# Shaping a minibinder for an acidic patch on TsaE

A surface rich in carboxylates is awkward to bind. Its charged groups are comfortable in water, and a partner that covers them must make up for the hydration they lose. The site considered here, on the bacterial tRNA threonylcarbamoyladenosine biosynthesis protein TsaE, mixes glutamates and aspartates with tyrosines, prolines and glycines.

The target sequence: MRKTTSTEATKKLGQTLAPYLHEGDVVVLSGDLGAGKTQFVQGVAAGLGITDDVVSPTFNIVIEYSSGSVPLYHFDLYRLEDASELEDVGYYDLVEGDGVAFLEWGEKFPEELPYGYLDVSITVSDDGSRVVRVHSVGDRARQLLCVWSNDSRSHLVKTSSKLN

The starting minibinder, 67 residues long: QSEAGLSPGERERLRARRAEARARKYALRYRKRYRSGLISEAEFLRLMALLARKNPSVAEFVREVLQ

The predicted pose of the binder on its target:
């Protein structure tokens, strides 16, 4: 868990994750509309060396970035109404594929999530700051969270005893 | 193939065929990752067991890939 008090802090948090990402990793981004999910992805993309402008893919559903050290697939599932639409946007080919996938609103289709992922939840506190909560699903994601949380630049504090 | 113009029963059969094809693709992808050292043997076996459980129609294929 960590609080962030600016969009730049949320971007920097995402940047600290980038060195530990490998092909096939999946990050589910949940939480309030406008809480900073896209800023988190912008930070990761910067850390991967992506030179493109990273924008919200709300209308495109998915945007692919190949200019960095590993491909980044940025999904926003907010506008999808039915899980059958996932096939049409290449979801199953890209998620757990040859790059790293970031799923904004991925919790909309819980039965379609991969067997392993990080869940990054960003919520807005009463004072306007953001609370970032992270938990892992699966062994790879648990290992990823372990190395990320041990990076002092992340400022993540492991909360006690919650299971993945 | 697309779902346009299909009856509800035809759509269900198409979705089932696509799910089976995806499950076969994932089984081979997990094996490739294991052989490349990207995931441990324990994680590979866990993923394959989950895949077979969620997709019973490919359980025999999964067992073959594990050999």
């Amino acid at each position: 868990m960590r609080k962030t008090t600016s969009t730049e802090a949320t971007k920097k948090l995402g940047q600290t994750l980038a060195p530990y990402l490998h092909e096939g990793d999946v990050v589910v981004l949940s939480g309030d509309l406008g809480a900073g999910k896209t800023q988190f992805v912008q930070g990761v993309a910067a850390g991967l060396g992506i030179t493109d402008d990273v924008v919200s893919p709300t209308f495109n559903i998915v945007i692919e970035y190949s200019s960095g050290s590993v491909p980044l697939y940025h999904f926003d599932l907010y506008r999808l109404e039915d899980a059958s639409e996932l096939e049409d946007v290449g979801y199953y080919d890209l998620v757990e594929g040859d790059g790293v996938a970031f799923l904004e609103w991925g919790e909309k289709f819980p039965e379609e999530l991969p067997y392993g992922y990080l869940d990054v939840s960003i919520t807005v506190s009463d004072d306007g700051s953001r609370v970032v909560r992270v938990h892992s699903v699966g062994d790879r994601a648990r290992q990823l969270l372990c190395v990320w949380s041990n990076d002092s630049r992340s400022h993540l504090v492991k909360t006690s005893s919650k299971l993945n | 193939q697309s779902e346009a113009g299909l009856s509800p029963g035809e759509r269900e059969r198409l979705r089932a065929r696509r799910a089976e094809a995806r499950a076969r693709k994932y089984a081979l992808r997990y094996r490739k990752r294991y052989r490349s050292g990207l995931i441990s043997e324990a994680e590979f076996l866990r993923l394959m067991a989950l895949l077979a459980r969620k997709n019973p129609s490919v359980a025999e294929f999964v067992r073959e890939v594990l050999q």

All structures and outcomes below are predictions from a model, and none has been checked by experiment. Each variant is made from the best design so far, called the reference, and compared with it. Residues numbered up to 67 are the binder's, and those numbered 84 and above are the target's.

## 1. K54R

K54R, in the binder's second helix, leaves predicted affinity about the same. Arginine keeps lysine's charge and offers more hydrogen-bond donors, but the model cannot place the binder reliably with either residue. The starting design remains the reference.

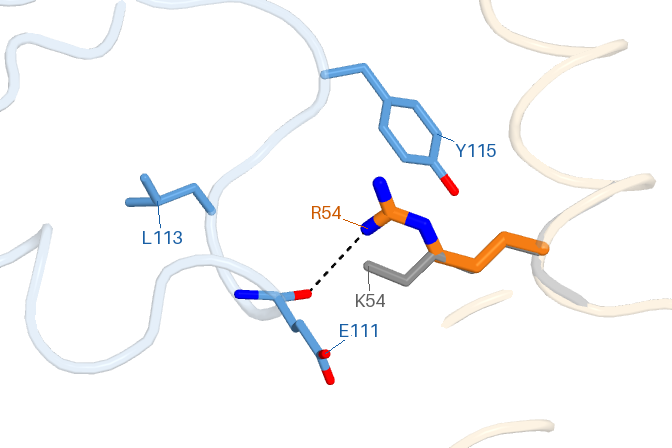
K54R near target E111, L113 and Y115, with the old side chain in gray, the new one in orange and target residues in blue. Each close-up shows one of several predicted models, with close polar atoms joined by dashes; the text goes by what most predictions agree on, which may be fewer bonds.

## 2. L47V

L47V, also in helix 2, is predicted to stabilize the complex. The binder now adopts a defined position, with V47 resting against target Y115. Valine is shorter than leucine and may fit more easily beside the ring, although there is no trustworthy earlier pose for comparison. This variant becomes the reference.

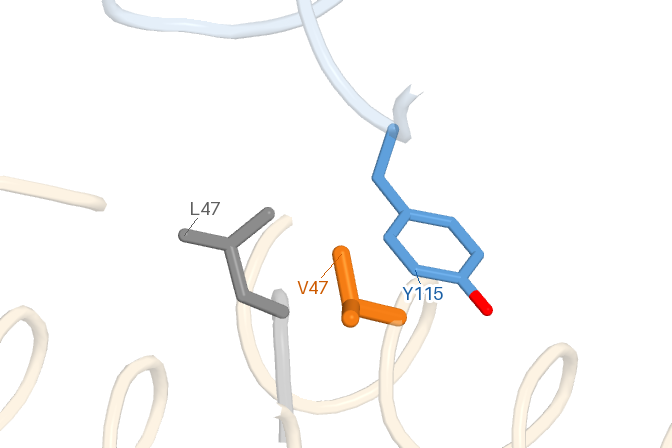
L47V beside target Y115.

## 3. K54R

With V47 in place, K54R comes out ahead in the prediction and is kept. K54 formed a salt bridge with target E112 and a hydrogen bond to the backbone of E111. R54 bonds to the backbone of P110, E111 and L113 and lies against E111 and Y115. Its broad guanidinium group probably suits this run of carbonyls, an advantage that seems to need a binder already seated.

Elsewhere, binder R15 gains contacts with target S84 and D88, E3 approaches the like-charged E87, and K25 and R29 lose their links to D93 and E96.

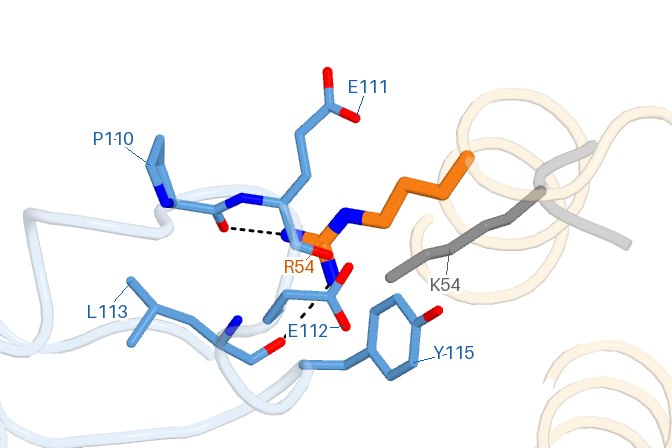
K54R with target P110, E111, E112, L113 and Y115.

## 4. L51A

Predicted affinity is far lower with L51A. In the reference, this helix 2 leucine touches target Y115; with alanine, the binder has no dependable placement. A lone methyl group is probably too small to maintain the packing around the ring.

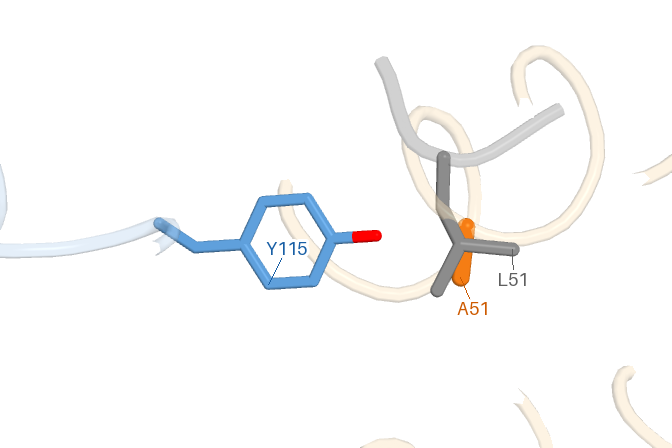
L51A beside target Y115.

## 5. E43D

E43D, in helix 2, is predicted to destabilize the complex severely. Both acids sit against target G138 and D139 and bond to the D139 backbone, despite its nearby negative charge. The shorter aspartate adds a bond to the R140 backbone, and the whole binder shifts.

Binder K25, Y26 and R29 gain contacts and E3 leaves its acidic neighbors, while R15 loses its bond to the S84 backbone. These exchanges do not readily explain so large a setback.

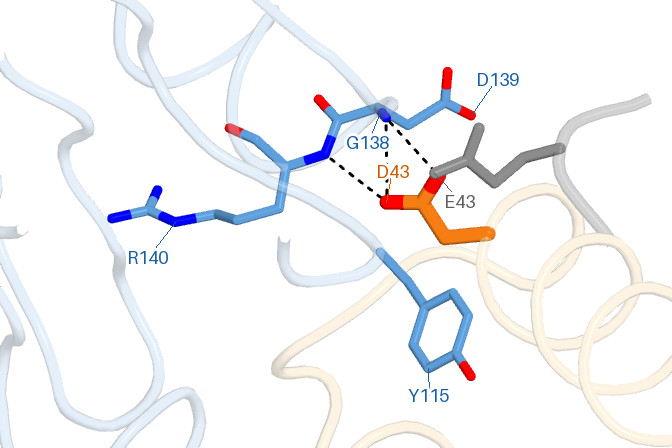
E43D with target Y115, G138, D139 and R140.

## 6. R22E/Y26R/L51S

R22E/Y26R/L51S is much less likely to bind, by the model, which finds no convincing pose. In helix 1, R22 paired with target E87 and leaned on Y92, so glutamate puts a negative charge where a positive one was matched. Y26 and L51 both touched Y115, and both become more polar. Any of the three edits could be responsible.

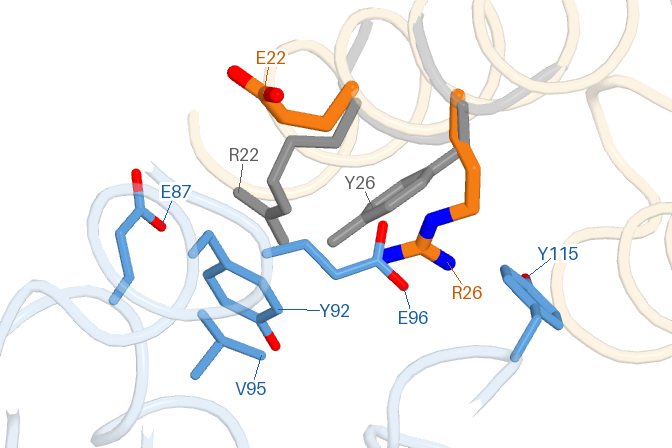
Y26R and R22E, with the variant overlaid on the reference pose, near target E87, Y92, E96 and Y115.

## 7. R53K

R53K makes no real difference to predicted affinity. Neither side chain holds a lasting target contact from this helix 2 position, and the charge is unchanged. The reference keeps R53.

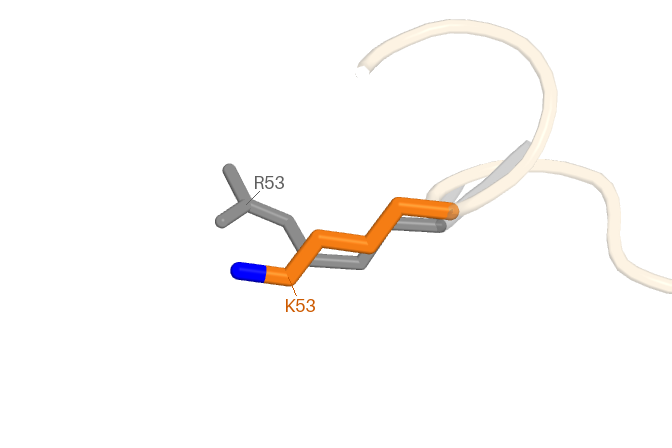
R53K, with no target residue near enough to draw.

## 8. E3M/R15M/L51I

Predicted affinity is higher with E3M/R15M/L51I, and all three edits carry forward. E3, in the binder's opening loop, sat near the like charges of target E87 and D88, whereas neutral M3 only grazes E87. In helix 1, M15 still touches S84 but gives up arginine's backbone bond there and its salt bridge to D88, which binder R11 takes over. I51 preserves the packing against Y115.

Relief of repulsion is a plausible reason for the gain, but no edit is tested alone.

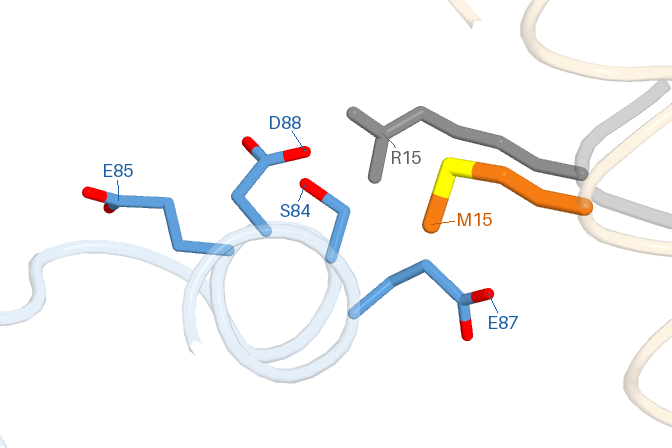
R15M with target S84, E85, E87 and D88.

## 9. R22I/Y26W/I39F

R22I/Y26W/I39F falls far behind in the prediction, and the binder's position becomes uncertain. Isoleucine cannot reproduce the salt bridge from R22 to target E87, and tryptophan may be too bulky where Y26 meets E96 and Y115. Loop residue I39 had only brushed D139. Their separate effects are unknown, but more hydrophobic surface is evidently not enough.

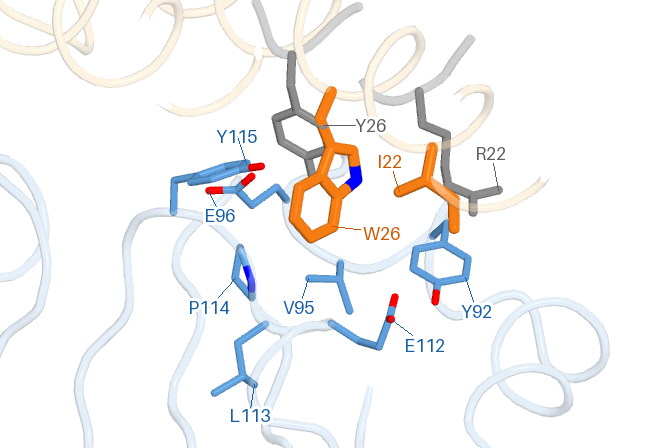
Y26W and R22I near target Y92, E96 and the stretch from E112 to Y115.

## 10. R18E/I39Y/E43L

The model rates R18E/I39Y/E43L far less likely to bind and cannot settle on a pose. R18E, in helix 1, turns a salt-bridge partner of target E87 into a like charge. E43L removes a polar side chain where the binder bonded to the D139 backbone, and I39Y adds bulk nearby. The charge reversal is a reasonable suspect, though the others may contribute.

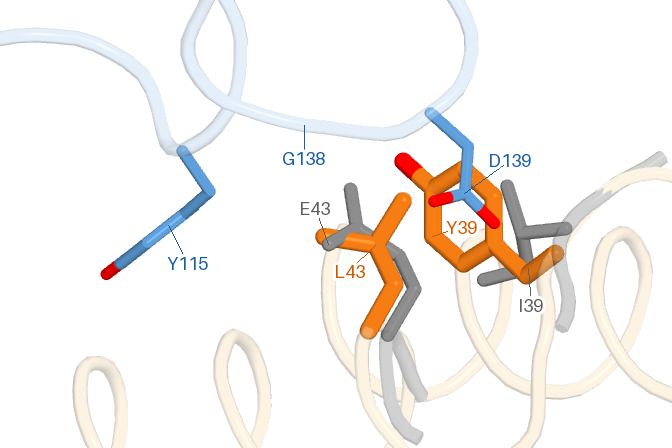
E43L and I39Y, with the variant overlaid on the reference pose, near target Y115, G138 and D139.

## 11. E43D

On the current reference, E43D again lowers predicted affinity sharply. D43 retains the glutamate's contacts with target G138 and D139. Farther away, binder R29 gains a bond to the E96 backbone, while R54 loses its bond to P110 and its packing against E111. The shorter side chain may hold its own contacts at the expense of those farther along helix 2.

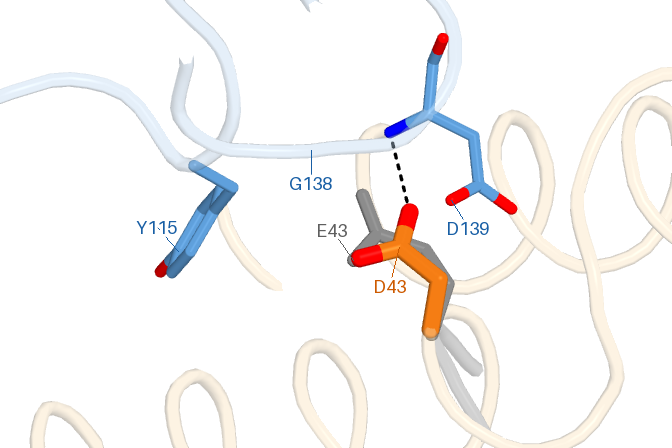
E43D beside target Y115, G138 and D139.

## 12. L38F/E43D/R46S

L38F/E43D/R46S is predicted to destabilize the complex greatly, leaving no reliable pose. Loop residue L38 had no persistent target contact, but R46 in helix 2 bonded to the backbone of target Y115, which serine may be too short to reach. Since E43D is already costly on this reference, the loss cannot be pinned on R46S.

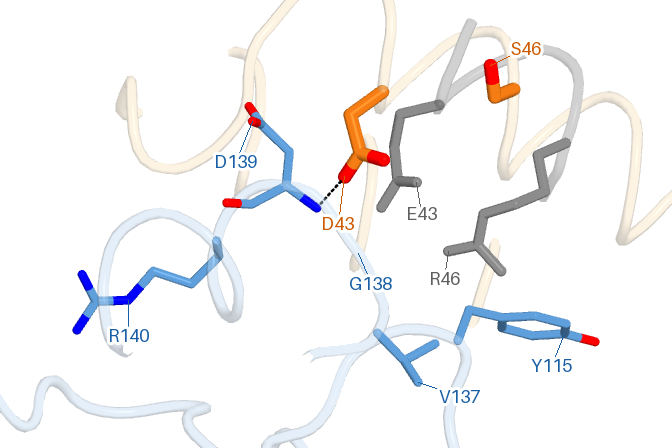
E43D and R46S with target Y115 and V137 through R140.

## 13. R18K

R18K comes out about level in the prediction. Lysine keeps the salt bridge to target E87 and also rests against that residue, suggesting that positive charge matters more here than the group carrying it. R18 stays.

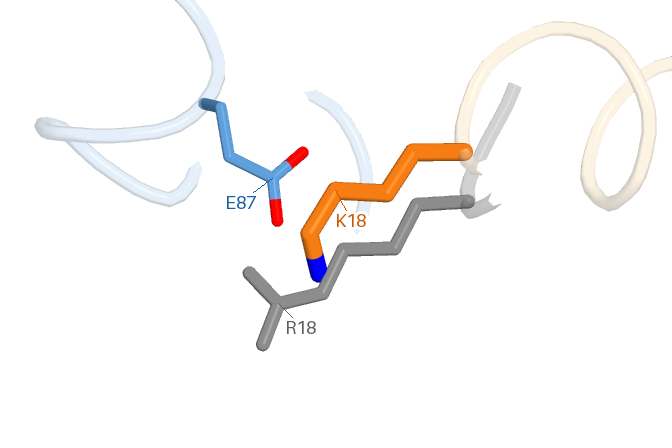
R18K beside target E87.

## 14. I39D/E43D/N55H

I39D/E43D/N55H is predicted to stabilize the complex and becomes the reference. The contacts offer little explanation. D39 brings a like charge close to target D139, D43 makes the same contacts as E43, and loop residue 55 only skims Y115 as either asparagine or histidine. Binder M3 settles against E87, while R33 loses a salt bridge to E96.

E43D fared badly alone, so its effect appears to depend on one or both of the accompanying edits.

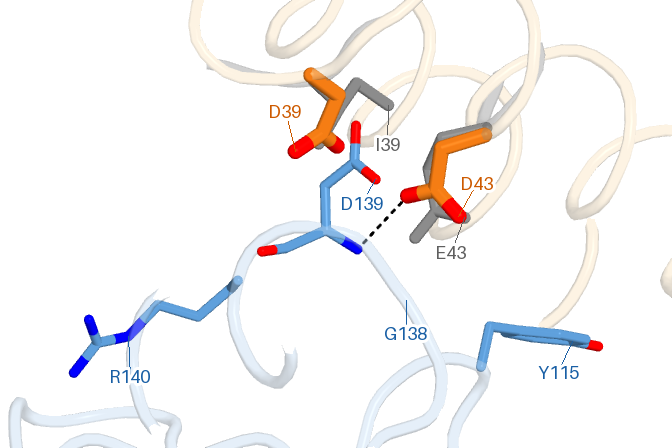
E43D and I39D with target Y115, G138, D139 and R140.

## 15. M3D/R22Y/D43E

Predicted affinity drops steeply with M3D/R22Y/D43E. Y22 still touches target Y92 but cannot form arginine's salt bridge to E87, and D3 loses methionine's contact with E87. E43 keeps the local contacts of D43.

The binder also moves, breaking the salt bridges from R11 to D88 and from R53 to E111 and lifting M15 off S84. Packing alone may be insufficient at position 22, though the other edits cloud that inference.

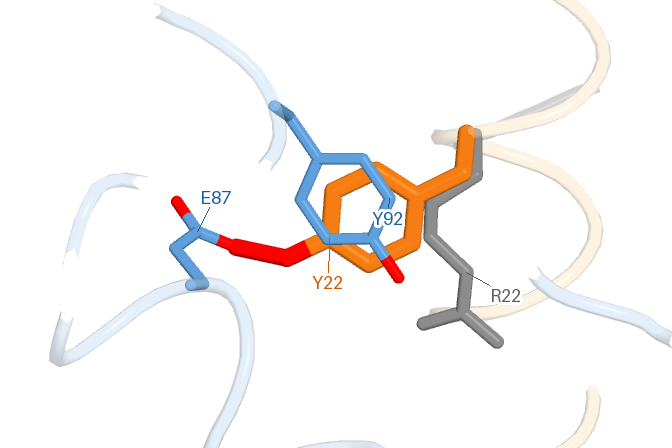
R22Y near target E87 and Y92, with the old binder overlaid on the new pose.

## 16. S36A

S36A leaves predicted affinity essentially unchanged. This helix 1 position has no consistent contact with the target as either residue, so the hydroxyl seems dispensable. The edit is not carried forward.

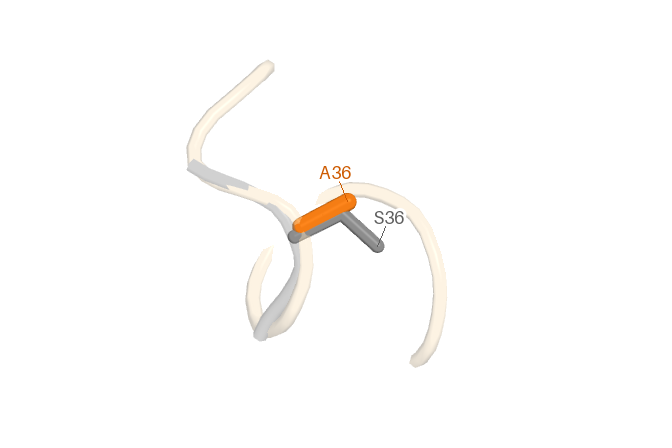
S36A, with no target residue close enough to show.

## 17. K25G/D39S/R53M

K25G/D39S/R53M comes out behind in the prediction. In this reference, R53 forms a salt bridge with target E111, which methionine cannot make. Neighboring R54 also loses its salt bridge to E111 and its bond to the P110 backbone. G25 gives up a faint contact with E96 and may loosen helix 1. S39 removes a like charge near D139, but any benefit is outweighed.

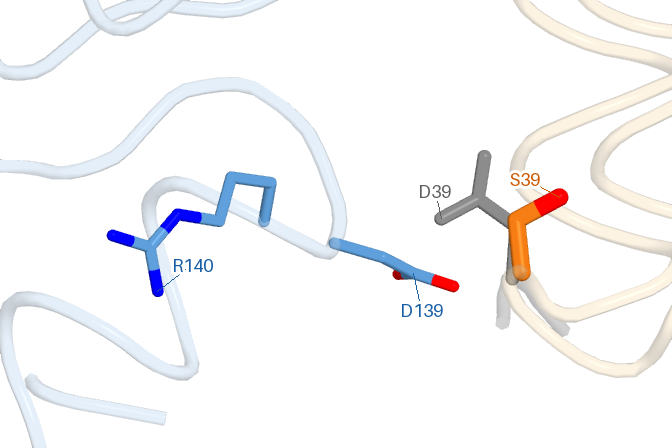
D39S beside target D139 and R140.

## 18. Y26R/R33F/D43N

Y26R/R33F/D43N is much less likely to bind, by the model, and no clear pose emerges. Y26R removes a ring that lay against target E96 and Y115 and hydrogen-bonded to E96. R33, in helix 1, had only slight contact with R140, while D43N neutralizes the acid beside the D139 backbone. Losing the tyrosine may matter, but it is not isolated here.

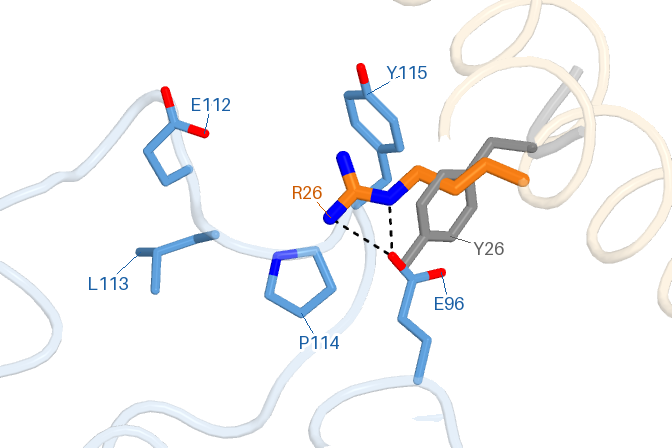
Y26R with target E96 and E112 through Y115.

## What this target wants from a binder

The best design is variant 14, which carries E3M/R15M/I39D/E43D/L47V/L51I/K54R/N55H. It comes out far ahead of the start in the prediction, with a confidently modelled interface.

Its sequence: QSMAGLSPGERERLMARRAEARARKYALRYRKRYRSGLDSEADFLRVMALIARRHPSVAEFVREVLQ

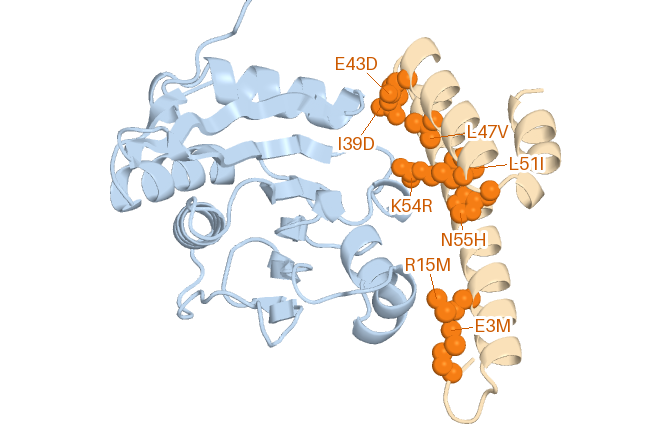
The final complex, with the target in pale blue, the binder in pale orange and side chains that differ from the start as orange spheres.

The predictions favor a close-fitting cluster around target Y115, built from binder Y26, Y30, V47, L50 and I51. Size matters in both directions: valine beats leucine at 47, whereas 51 accommodates leucine or isoleucine and fares badly as alanine. Beside this cluster, arginines at 46 and 54 reach the target backbone, and arginine outperforms lysine at 54 once V47 is present.

Around the acidic residues, the predictions favor positive partners: binder R11 for target D88, R18 and R22 for E87, and R53 and R54 for E111. Lysine serves about as well at 18, and neutral methionines are accommodated at 3 and 15. Target D139 is the exception to charge matching. There the best design uses hydrogen bonds from S40 and an acid at 43, with aspartate favored only in the company of D39 and H55.

The changes to avoid, by these predictions, are shrinking residue 51, placing acids opposite E87, and replacing R22 or Y26. The last two warnings rest on variants with several edits, so they are less certain than the first.